The target is a bacterial DUF1902 domain-containing protein: MSAIRVNALWDPDAKVWTAESDDVPGLVTEADTVEALTEKLRILIPELLEANGITPQTDDDELPFDVIAHRHDSVRLAS

The starting design is a 71-residue minibinder: SEAELERMKEEIKAIIKEMEDLGVSKDFIENYKEFLERHEHSGKAIALLLEKVKQLLPNKREVVAARRLKQ

The predicted pose of the binder on its target:
């Protein structure tokens, strides 16, 4: 069973994680933390799959998803 | 550009209005409206939002139409 892949990118200007997925059509959302993002995804993913007429193949009525977080940052070096 | 950003924002608002008229879940609508409001000055975020709302709109139209025919 393959997990749904959610890409989370840190937006340093808005100070939120933005999330999207190629596995869930129409999925885009944001949250202040990865924890809050995950809570929103638990609600949005099943609703969006239903809205798209997608019935996922799952075991035990559980739908796994992965949140893959990318954050680009920098640090000032002493000169 | 600023003109392109305003065009995308207007297109998103029109798509959201169409979703409301089609009876799309209020949770979807609120999610998209909140994202639009938070990121209204970010061309990258607004372009992503536009891409994603376009993905949902055709599918929702088909589901709604099929449900009406079967009732």
């Amino acid at each position: 069973m393959s997990a749904i892949r959610v890409n989370a990118l840190w937006d340093p200007d808005a100070k939120v994680w933005t999330a999207e997925s190629d596995d869930v059509p129409g999925l885009v959302t944001e949250a202040d933390t990865v924890e809050a993002l995950t809570e929103k995804l638990r609600i949005l993913i099943p609703e969006l799959l239903e809205a798209n007429g997608i019935t996922p193949q799952t075991d035990d009525d559980e739908l796994p998803f992965d949140v893959i977080a990318h954050r680009h940052d920098s640090v000032r070096l002493a000169s | 550009s600023e003109a392109e950003l305003e065009r995308m924002k207007e297109e998103i608002k029109a798509i959201i209005k169409e979703m409301e008229d089609l009876g799309v879940s209020k949770d979807f609508i609120e999610n998209y409206k909140e994202f639009l409001e938070r990121h209204e000055h970010s061309g990258k975020a607004i372009a992503l939002l536009l891409e994603k709302v376009k993905q949902l709109l055709p599918n929702k139209r088909e589901v709604v139409a099929a449900r009406r025919l079967k009732q």

The site spans target strands carrying Thr18, Glu20, Thr29 and Glu30, a loop from Pro25 to Val28, and a helical face that includes Glu47, Leu48, Ala51 and Asn52. The binder meets it with its second and third helices. All structures and outcomes here are computed predictions, untested by experiment. Each mutant is made from and compared with the template, the best design so far.

## Mutant 1: L56A

Binder Leu56, in the third helix, rests against target Leu48. Shortening it to alanine has a negative predicted effect. Ala56 only grazes target Gly26, so the cost probably comes from lost hydrophobic packing.

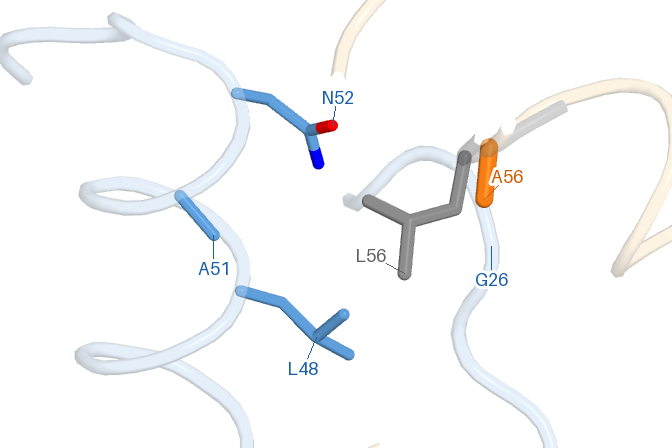
L56A, with the old side chain in gray, the new one in orange, and target Gly26, Leu48, Ala51 and Asn52 in blue. In every panel, a dashed line is a polar contact in that particular model; the text follows the consensus of the predictions, so the two can differ.

## Mutant 2: Q55H

Neighboring binder Gln55 hydrogen-bonds to the backbone of target Gly26. The histidine mutant is far inferior by the score. His55 finds no stable partner, and binder Lys52 loses contact with target Leu27. The ring probably cannot place a donor where the flexible amide does.

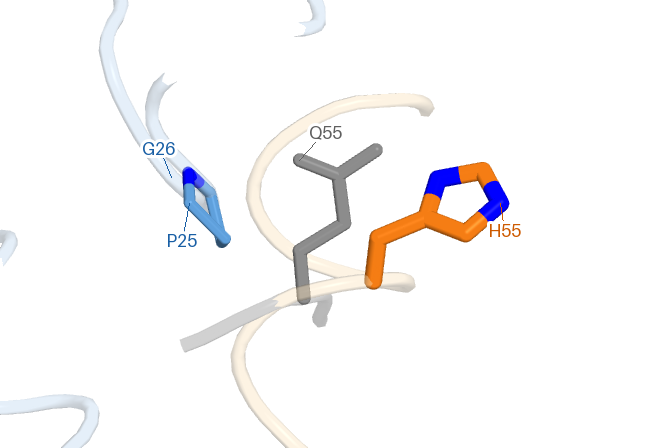
Q55H beside target Pro25 and Gly26.

## Mutant 3: K52W

Binder Lys52, in the third helix, lies against target Glu20, Gly26, Leu27 and Val28, forming a salt bridge with Glu20 and a hydrogen bond to the Ser21 backbone. With tryptophan, predicted affinity falls sharply. No reliable pose emerges, though a bulky, neutral ring plausibly suits neither the space nor the nearby acid.

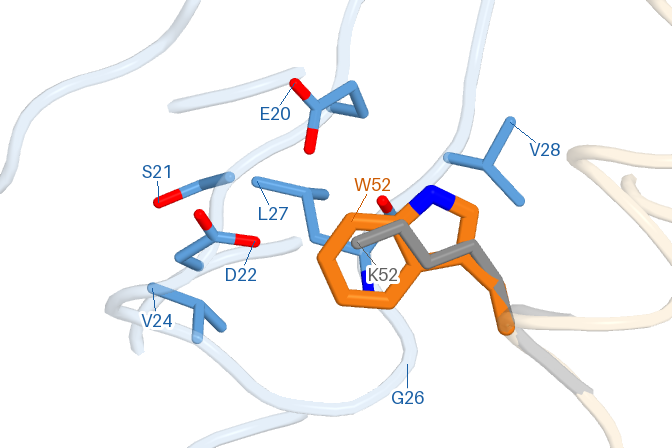
K52W laid onto the template's pose, with target Glu20, Ser21, Gly26, Leu27 and Val28.

## Mutant 4: N31Y

In the second helix, binder Asn31 hydrogen-bonds to target Thr29 and the Val28 backbone. Tyrosine comes out about level by the score, and the template keeps asparagine. Tyr31 leans on target Lys40 and Leu44, and among other shifts binder Glu34 gains a salt bridge with that lysine. The new contacts may offset the lost hydrogen bonds.

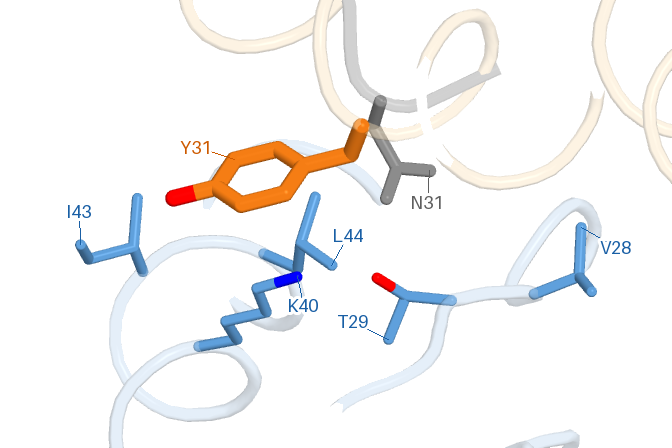
N31Y among target Val28, Thr29, Lys40 and Leu44.

## Mutant 5: R38Y

Binder Arg38, in the second helix, touches target Val16 and forms a salt bridge with Glu30. The tyrosine mutant outperforms the template in silico by a wide margin and replaces it. Tyr38 lies against Glu30 without the charge pairing. Elsewhere, binder Ser25 gains a hydrogen bond to target Glu47, binder Phe28 trades target Ala51 for Leu44, and binder Leu56 picks up Ala51. The ring may let the helices seat better, although other contacts are lost and the cause is uncertain.

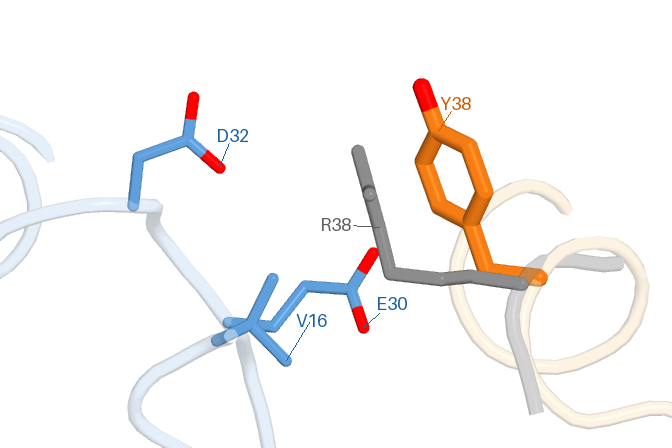
R38Y with target Val16, Glu30 and Asp32.

## Mutant 6: H39K

In the new template, adjacent binder His39 hydrogen-bonds to target Glu30. Lysine is disfavored by the calculation. It pairs with target Asp11 instead, and binder Tyr38 also leaves Glu30. The added salt bridge apparently does not repay these losses.

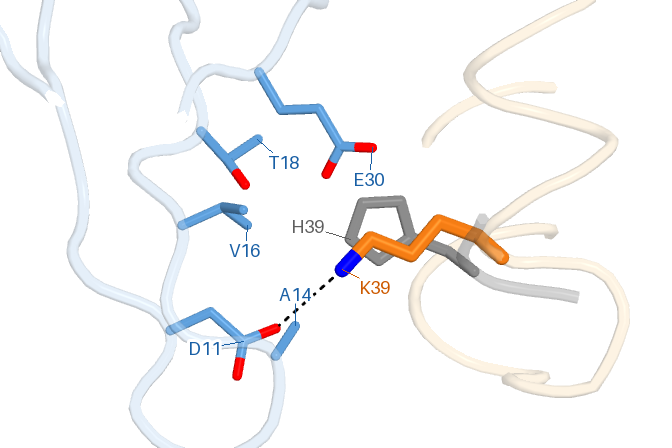
H39K near target Asp11, Val16 and Glu30.

## Mutant 7: L56M

Binder Leu56 now touches both Leu48 and Ala51 of the target. Predicted affinity falls with methionine. Met56 reaches target Gly26, Leu48 and Asn52, while binder Tyr38 and His39 lose target Glu30. Branched leucine may fit here better than a longer, more flexible chain.

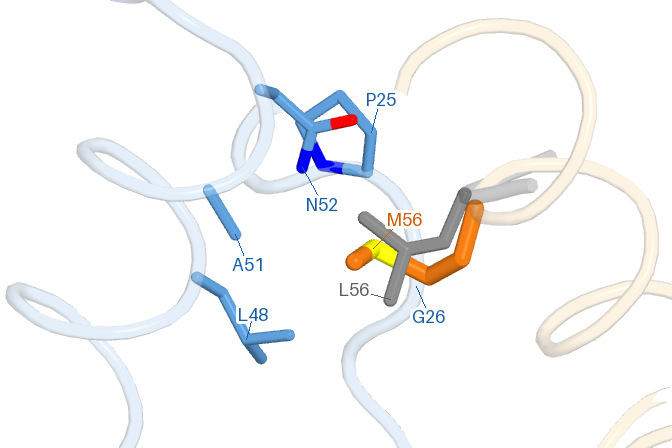
L56M with target Gly26, Leu48, Ala51 and Asn52.

## Mutant 8: Y32F

Binder Tyr32, in the second helix, sits against target Val28 and hydrogen-bonds to the Gly26 backbone. Removing its hydroxyl has a strongly negative predicted effect. Phe32 merely brushes target Gly26, Val28 and Leu48, suggesting that the hydrogen bond also holds the ring in place.

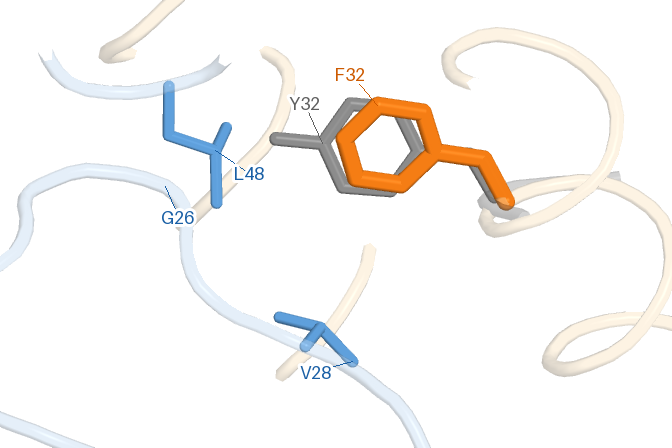
Y32F beside target Gly26, Val28 and Leu48.

## Mutant 9: R67M

Late in the third helix, binder Arg67 forms a salt bridge with target Glu50. Methionine underperforms heavily in silico. It makes no lasting target contact, and binder Ser25 loses its bond to target Glu47. The charge pair probably tethers this end of the helix.

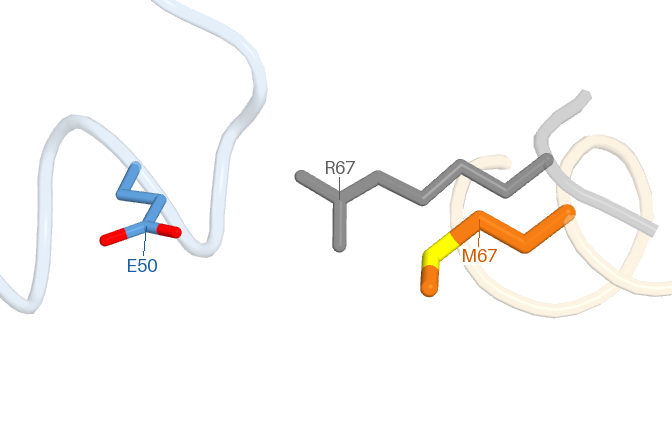
R67M opposite target Glu50.

## Mutant 10: L56Y

This mutation puts an aromatic ring where binder Leu56 meets target Leu48 and Ala51. The mutant is far inferior by the score. Tyr56 keeps both partners, but binder Ser25 loses target Glu47 and binder Lys52 loses target Leu27. The extra bulk may displace the rest of the interface.

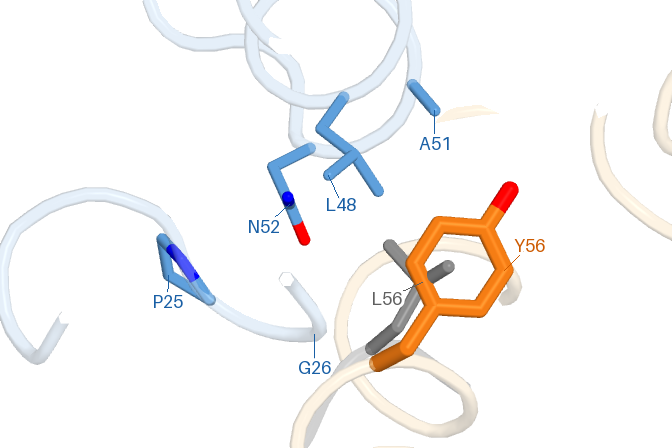
L56Y among target Gly26, Leu48, Ala51 and Asn52.

## Mutant 11: N59I

Binder Asn59, in the third helix, touches and hydrogen-bonds to target Asn52. The calculation strongly disfavors isoleucine. Ile59 contacts target Pro25 and Asn52, but its side chain cannot hydrogen-bond, and binder Leu56 and Lys60 both lose target Ala51. The paired amides likely help align the helices.

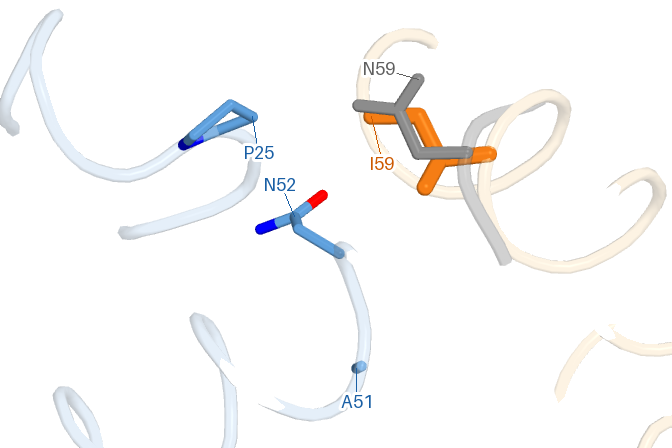
N59I with target Pro25, Ala51 and Asn52.

## Mutant 12: K52R

Binder Lys52 runs along target Gly26, Leu27 and Val28 and pairs with Glu20. With arginine, which has the same charge, predicted affinity falls. The salt bridge survives, but packing against Glu20 and Leu27 does not, so shape appears to matter alongside charge.

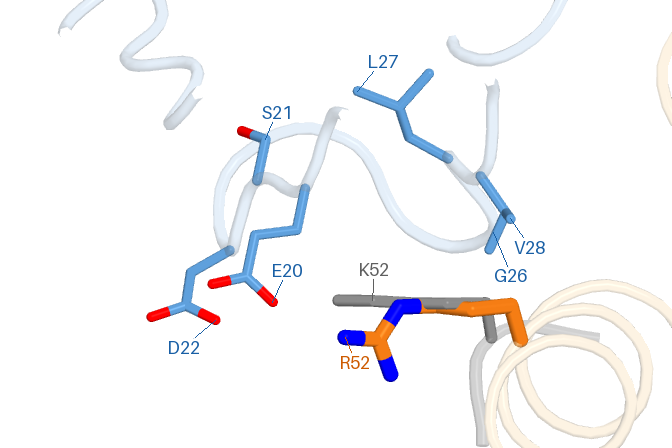
K52R beside target Glu20, Gly26, Leu27 and Val28.

## Mutant 13: Y32R

Arginine replaces binder Tyr32, the partner of target Val28 and the Gly26 backbone. The predicted effect is large and negative. The complex cannot be modelled with confidence, so no contacts explain it. Taken with Y32F, it suggests that ring and hydroxyl are needed together.

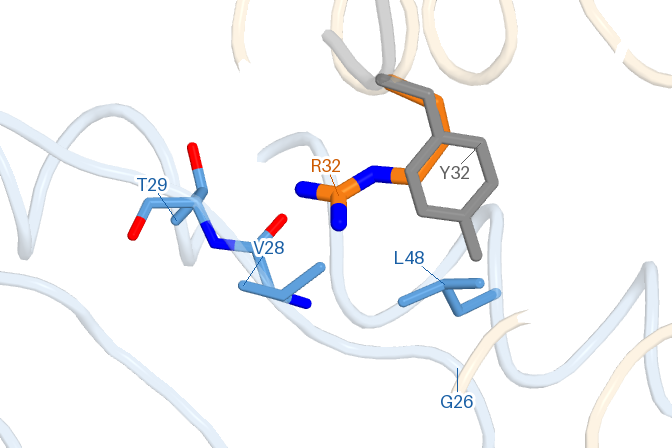
Y32R laid onto the template's pose, with target Gly26, Val28, Thr29 and Leu48.

## Mutant 14: Q55N

This mutation shortens binder Gln55 by one carbon, keeping the amide group that bonds to the backbone of target Gly26. The mutant greatly underperforms in silico. Like histidine, asparagine holds no steady contact with the target, which points to a need for glutamine's reach and geometry.

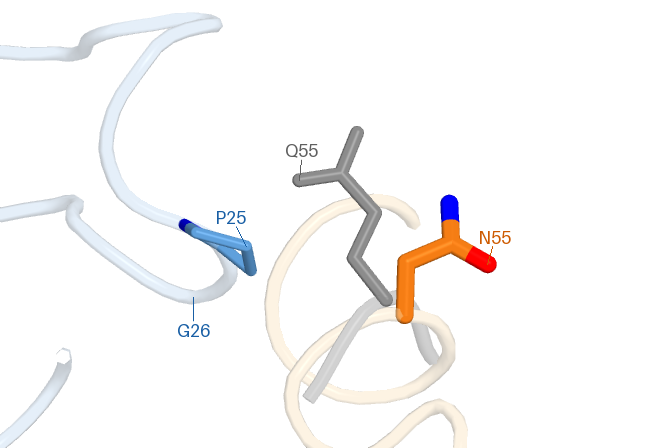
Q55N near target Pro25 and Gly26.

## Mutant 15: L48A

The binder's own Leu48, in the third helix, covers target Val28. Alanine is inferior by the score. It loses touch with the target, and although binder Leu49 picks up Val28, binder Tyr32 loses it and binder Phe35 loses target Thr18. Leucine at position 48 probably supports this whole hydrophobic cluster.

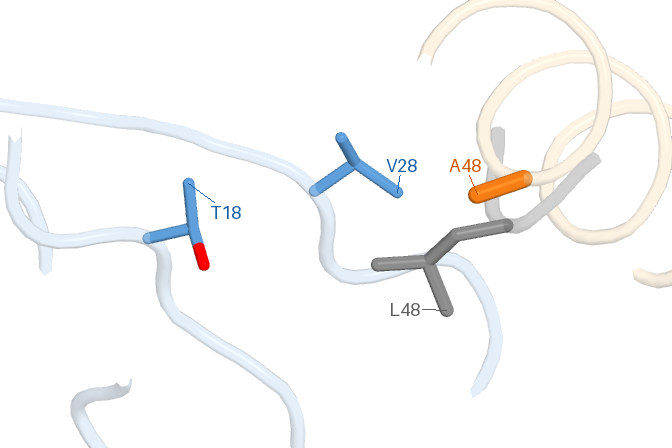
L48A with target Thr18 and Val28.

## Mutant 16: K60V

Binder Lys60, in the third helix, rests on target Ala51. Predicted affinity rises with valine, and this mutant becomes the template. Val60 keeps the contact, and a compact nonpolar group may suit alanine's methyl better than a long, charged one. Distant shifts could also matter: binder Asp27 and Phe28 gain packing on target Glu47, while binder Tyr38 and His39 leave target Glu30.

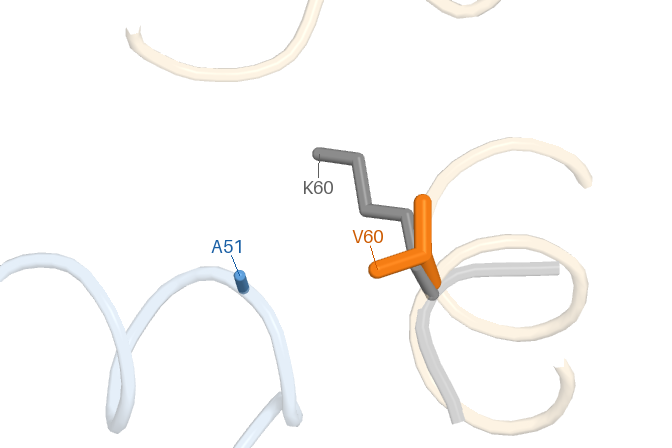
K60V against target Ala51.

## What the predictions favor

The best design carries R38Y and K60V, has a confidently modelled interface, and is far superior to the start by the score: SEAELERMKEEIKAIIKEMEDLGVSKDFIENYKEFLEYHEHSGKAIALLLEKVKQLLPNVREVVAARRLKQ

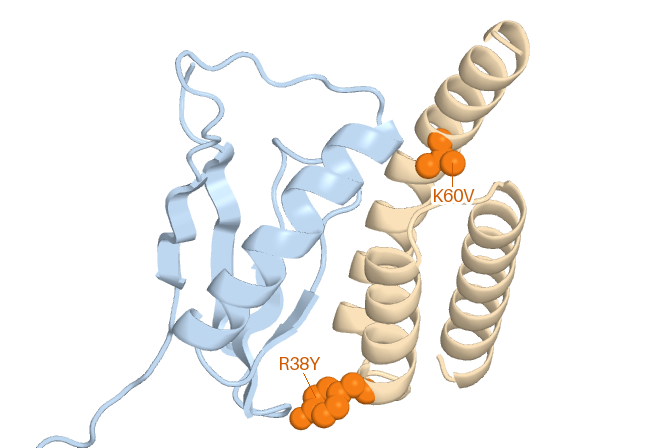
The final complex, with the target in pale blue, the binder in pale orange, and the R38Y and K60V side chains as orange spheres.

At the target loop, the predictions favor precisely placed polar groups on the binder: Tyr32 for the Gly26 backbone, and Lys52 along the loop to Glu20. Gln55 is also strongly preferred, although its bond to Gly26 is not evident in the final model. Binder Leu48 and the unvaried Phe35 give target Val28 hydrophobic cover.

Along the target helix, they favor binder Leu56 on target Leu48, binder Asn59 bonded to target Asn52, binder Val60 on target Ala51, and binder Arg67 paired with target Glu50. Binder Phe28, also unvaried, covers this face too. Toward the strands, tyrosine is preferred to arginine at binder position 38, where it ends up touching target Val16 and bonding to the Ala14 backbone. Binder position 31 accepts asparagine or tyrosine.

The calculations disfavor shrinking the binder's interface leucines, adding bulk at 52 or 56, putting lysine at 39, and removing or repositioning the polar groups at 32, 55, 59 and 67. A salt bridge alone is a poor guide to predicted affinity: one is given up in R38Y, gained in H39K and kept in K52R, and only the first of these mutations is favored.